Q: How does a small protein grip a site where exposed phenylalanines lie among polar side chains and the open backbone edge of a strand? The target is an ACT domain-containing protein, and the binder is a 65-residue minibinder.

Target: MDKVHIISVFAENKPGRLERITKVLAEANINILAFSITSTNGFGIIKFMVDRCKEAFQLLKEKGFTVSLNEAIGIEMKDQPGGLYEVVKILSSKGINIESAAVYVAETRKKAYLIVEVEDTKKAMETLKGENLKFLKPIE

Starting binder: MEVRITDYDNGREVIGRYRRYDEDGDVQFQVEDVSYANGSPDDLSNSERDVLYLEVKAYLTRNEQ

A: It has to cover nonpolar surface while giving polar groups partners. The binder's first helix lies across target F10 and F43, and its third strand hydrogen bonds to target T66. Structures and changes in binding here are all predictions, not measurements. Each trial edits the reference, meaning the best design so far, and is compared with it.

Q: What does N46E do in the helix?

A: It is predicted to diminish binding. Binder N46 hydrogen bonds to target E117 and the backbone of E71. Glutamate keeps the backbone bond, loses the other and sits near both acids, so repulsion is a plausible cost.

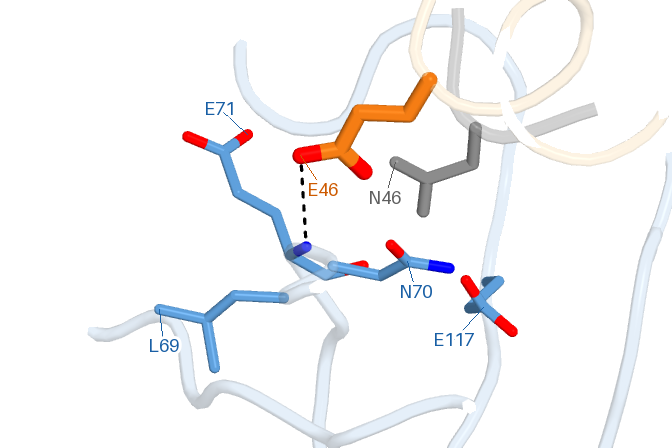
Binder edit N46E, with the old side chain gray, the new one orange, and target N70, E71 and E117 blue. Here and below, any dashes link polar atoms that lie close in one sampled model; some don't hold up in repeat predictions, and the text doesn't count them.

Q: And V31H, N46S, L54H and K57M together?

A: The modelled interaction gets weaker. Binder H54 leaves target F10, and S46 loses the bond to target E71, though H31 still bonds to target T66 and M57 still meets F43. The binder shifts, and no single edit can be blamed.

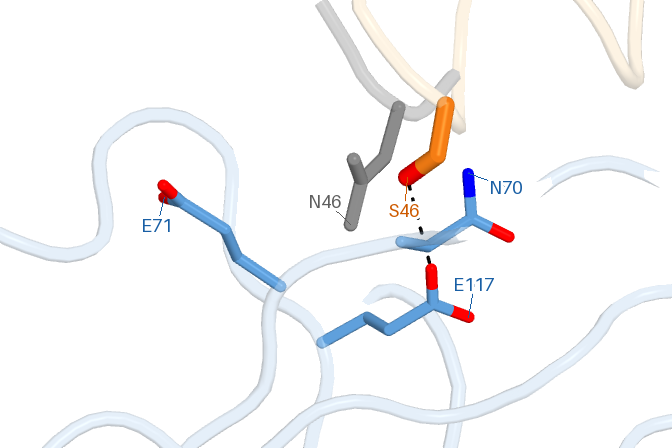
N46S beside target N70, E71 and E117.

Q: What about Y53S with K57V, both in the helix?

A: Predicted binding drops. Binder Y53 covers target F10, T66 and S68, whereas serine reaches only F10. Valine keeps target F43 and adds T66, perhaps too little to replace the ring.

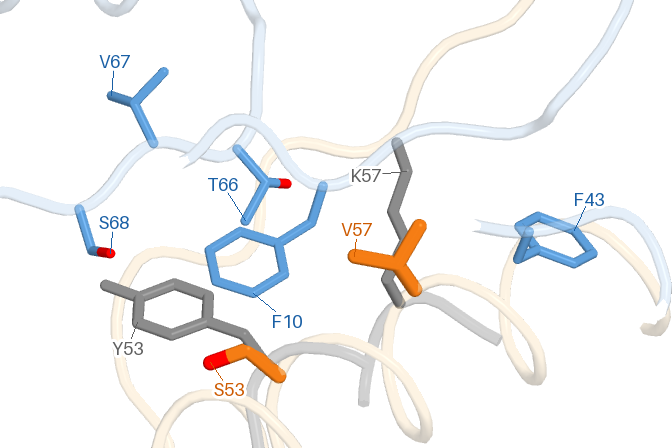
K57V and Y53S with target F10, F43, T66 and S68.

Q: How do E23R, F29W, R49K and K57W fare?

A: Predicted binding is essentially unchanged, so they are not kept. Binder W57 extends from target F43 to A11 and T66, but R23 forfeits the salt bridge to target R20. Binder K49 trades target N70 for the L69 backbone, and W29 remains peripheral. Gains and losses may cancel.

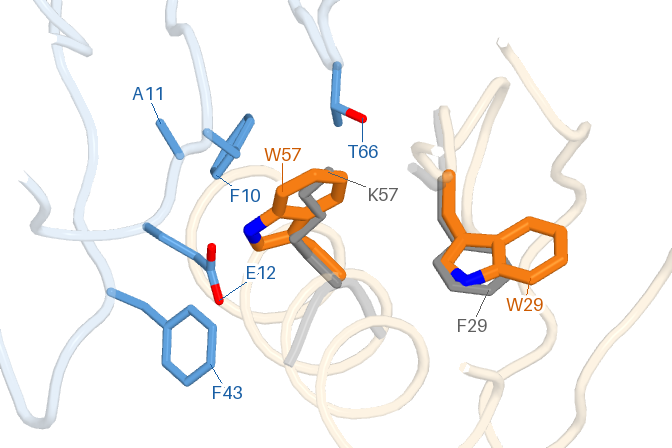
K57W and F29W with target F10, A11, F43 and T66.

Q: What does V31S do in the third strand?

A: The modelled interaction gets much weaker, with no reliable bound arrangement. Binder V31 rests against target T66 and bonds to it through the backbone. Valine favors strands more than serine does, so it may hold that backbone in position.

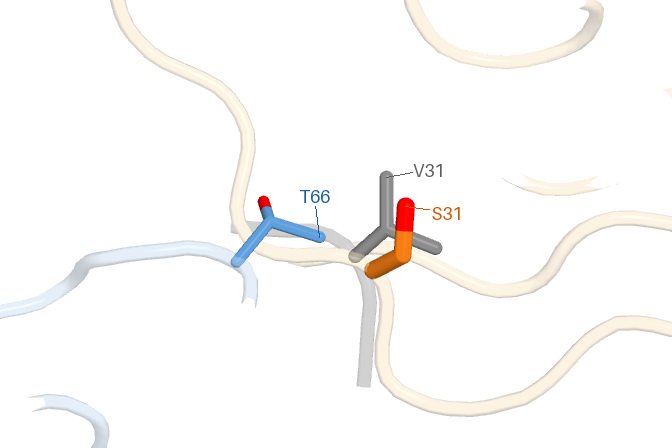
V31S next to target T66.

Q: And R49E with K57R?

A: The pair is predicted to diminish binding. Binder R49 and its neighbor D50 both hydrogen bond to target N70 in the reference, and both bonds disappear. Binder R57 meets target F43 as lysine does, so the lost bonds are a possible cause.

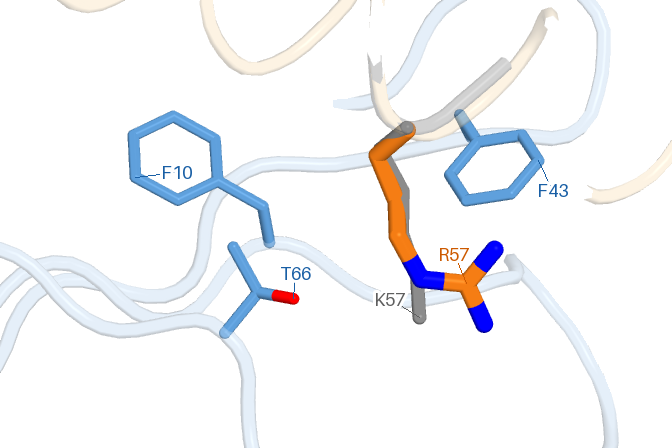
K57R near target F10, F43 and T66.

Q: What comes of Y21N, V31Q, R49V and T61I?

A: Predicted binding falls sharply. In the reference, these positions engage target G64, T66, N70 and, for binder T61, both E12 and F43. The variant cannot be placed reliably, leaving the cause unresolved.

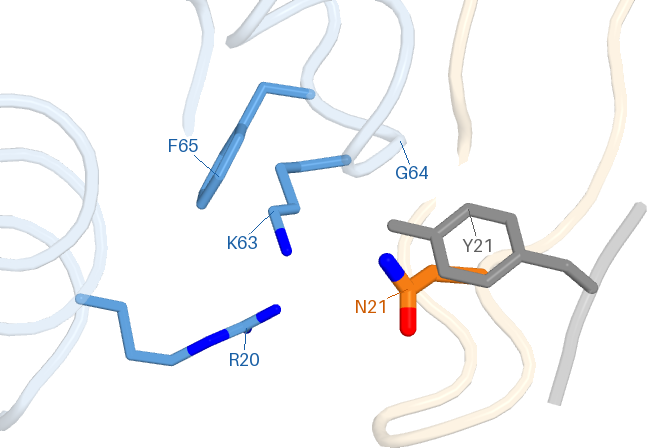
Y21N with target R20, K63, G64 and F65.

Q: How about E23K with L54Q?

A: The modelled interaction gets far weaker, and its geometry is uncertain. One edit reverses the charge facing target R20, and the other makes a side chain on target F10 and I45 polar. Binder R23 appears in an earlier neutral trial, which casts suspicion on L54Q without isolating it.

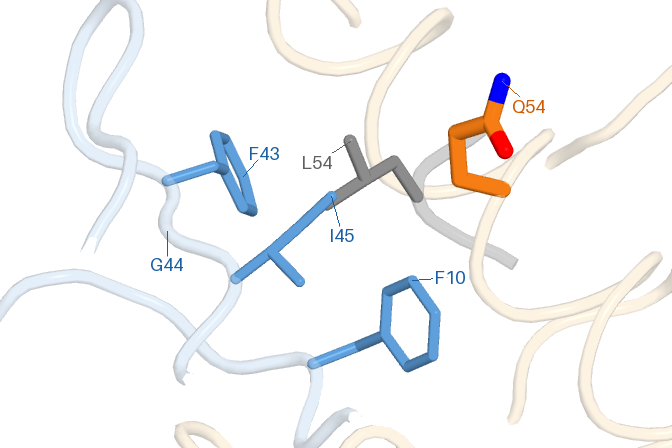
L54Q beside target F10, F43 and I45.

Q: What do S45T, in a loop, and Y53L do?

A: They are predicted to diminish binding. Binder T45 loses a marginal touch on target E119, while L53 keeps target F10 but gives up T66 and S68. Reduced coverage may matter in this setting.

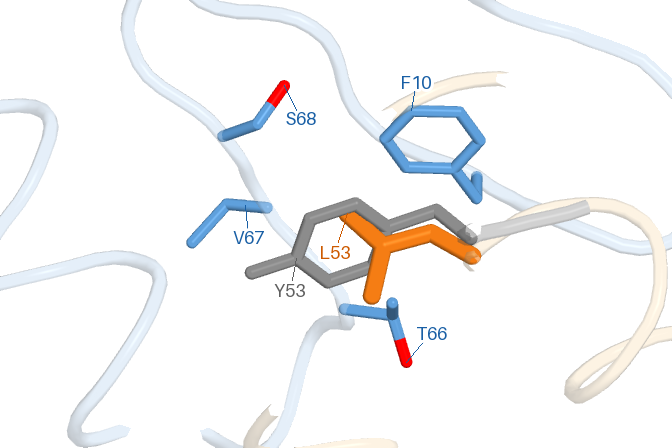
Y53L with target F10, T66 and S68.

Q: And N46K alone?

A: Expected binding weakens, with no dependable structure to inspect. Asparagine bonds to target E71 and E117, and a positive charge near those acids is apparently no substitute. Its short amide may simply fit better.

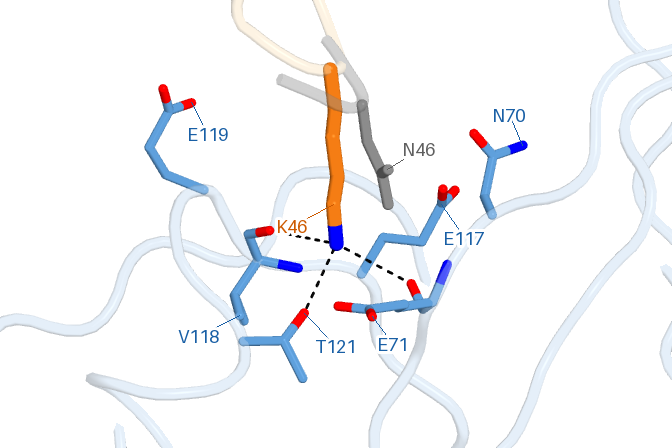
N46K among target N70, E71, E117 and E119.

Q: What if S45T and Y53L come with A58K and T61I?

A: The modelled interaction holds about level, and the reference stays. Binder L53 again touches only target F10, K58 keeps target F43, and I61 keeps E12 and F43. Binder K57 gains a bond to target T66. Together, the two added edits seem to offset the other two.

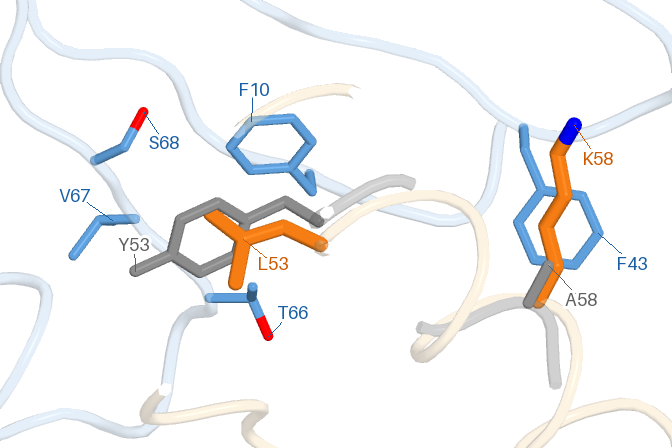
Y53L and A58K with target F10, F43 and T66.

Q: What does Q65R do at the binder's tail?

A: It is predicted to boost binding and joins the reference. Neither residue contacts the target steadily. Binder L54 newly touches target G44, but the contacts do not really explain the gain.

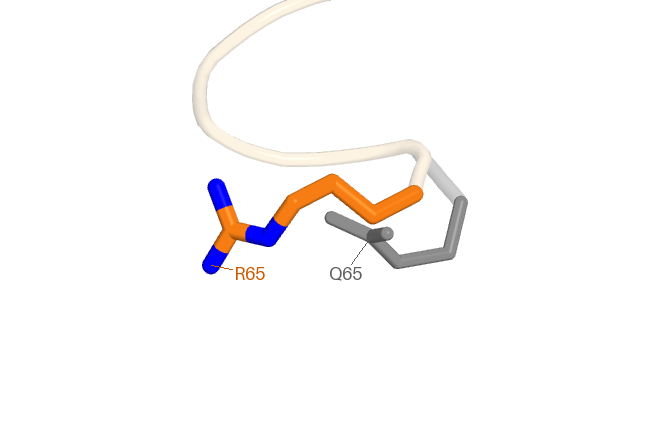
Q65R, with no target residue close enough to draw.

Q: And R62V, in the helix?

A: The modelled interaction gets weaker. In the current reference, binder R62 lies against target F43 and hydrogen bonds to the backbone of N41. Valine does neither, presumably lacking both the reach and a side-chain donor.

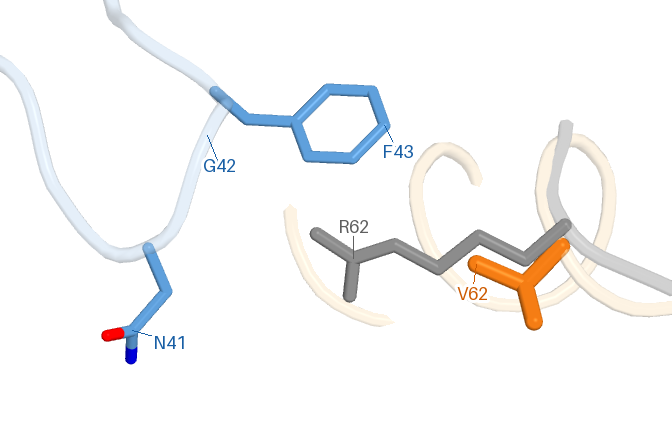
R62V near target N41, G42 and F43.

Q: What about E23I, N46K, D50M and R62Q?

A: They are predicted to diminish binding greatly, and no trustworthy complex emerges. They replace the binder's salt-bridge partners for target R20 and K47 and its hydrogen-bond partners for target N41, N70, E71 and E117. Their individual costs cannot be separated.

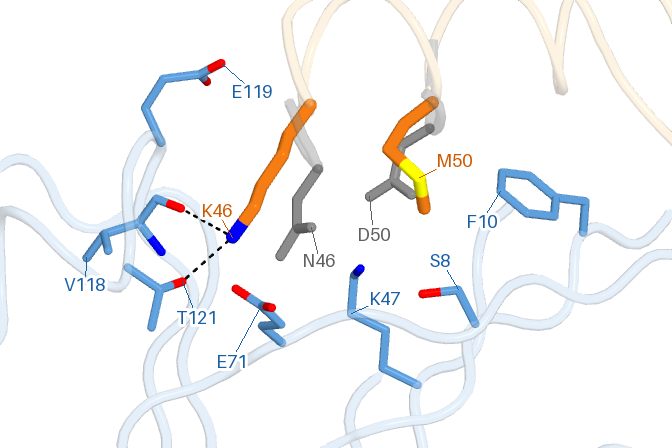
D50M and N46K with target F10, K47 and E71.

Q: How do A58K and T61I fare by themselves?

A: The modelled interaction gets stronger, and both join Q65R in the reference. Both positions keep target F43, and I61 adds target E12. Binder K57 moves from target F43 to F10 and T66. More hydrocarbon around F43 may help, though neither edit is isolated.

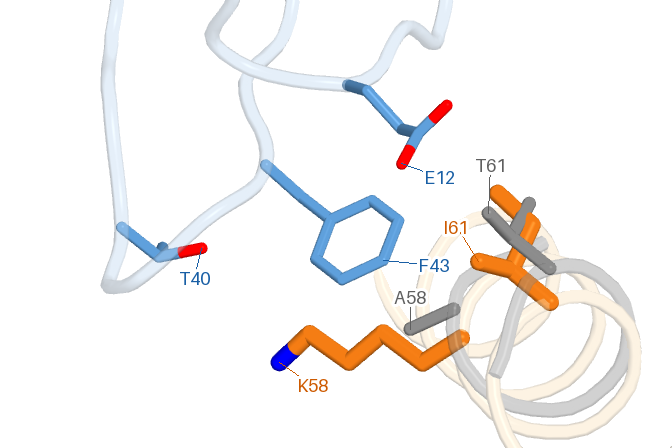
T61I and A58K beside target E12, T40 and F43.

Q: And N46E, Y53L, K57F and I61Y?

A: This set is predicted to boost binding and becomes the reference. Binder F57 loses lysine's hydrogen bond but spans target F10, A11, F43 and T66. Binder L53 keeps target F10 and T66, Y61 keeps E12 and F43, and E46 keeps its E71 backbone bond but loses E117. The new rings may outweigh the polar losses, which include binder D50's salt bridge to target K47. N46E and Y53L appear in weaker variants too, so they may merely be tolerated.

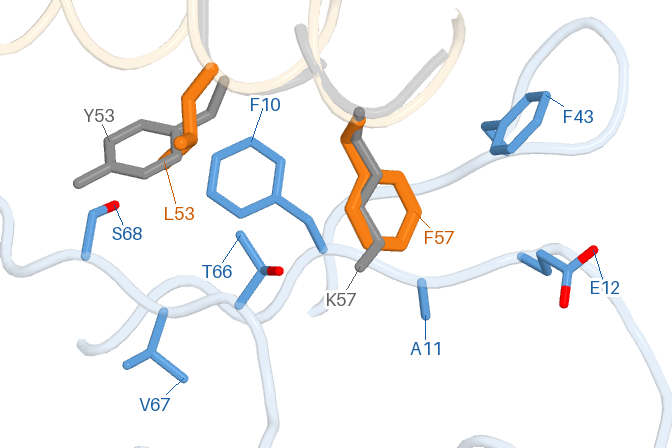
K57F and Y53L with target F10, A11, F43 and T66.

Q: Which design is best overall?

A: The one carrying N46E, Y53L, K57F, A58K, T61Y and Q65R. Its predicted binding is far stronger than the starting binder's, and its interface is modelled with confidence.

Final binder: MEVRITDYDNGREVIGRYRRYDEDGDVQFQVEDVSYANGSPDDLSESERDVLLLEVFKYLYRNER

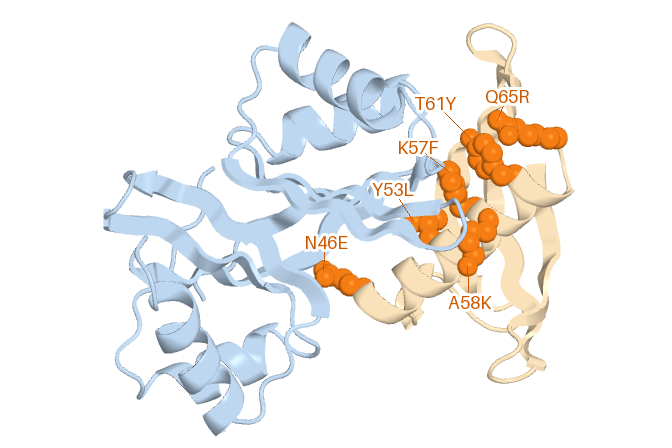
The whole final complex, with the target pale blue, the binder pale orange and side chains that differ from the start as orange spheres.

Q: What does this target want from a binder?

A: The predictions favor a helix that covers target F10 and F43. The best combination has leucines at binder positions 53 and 54, aromatic rings at 57 and 61, and long side chains at 58 and 62. Alongside, they favor binder V31 bonding through its backbone to target T66, Y21 and Q30 bonding to the target backbone, E23 facing target R20, and D50 bonding to target S68 and N70. Binder R65 is favored for unclear reasons.

They disfavor serine at binder position 31, valine at 62 and, as a lone edit, glutamate or lysine at 46. Serine at 53 and polar residues at 54 also look best avoided, though that evidence comes only from combined edits.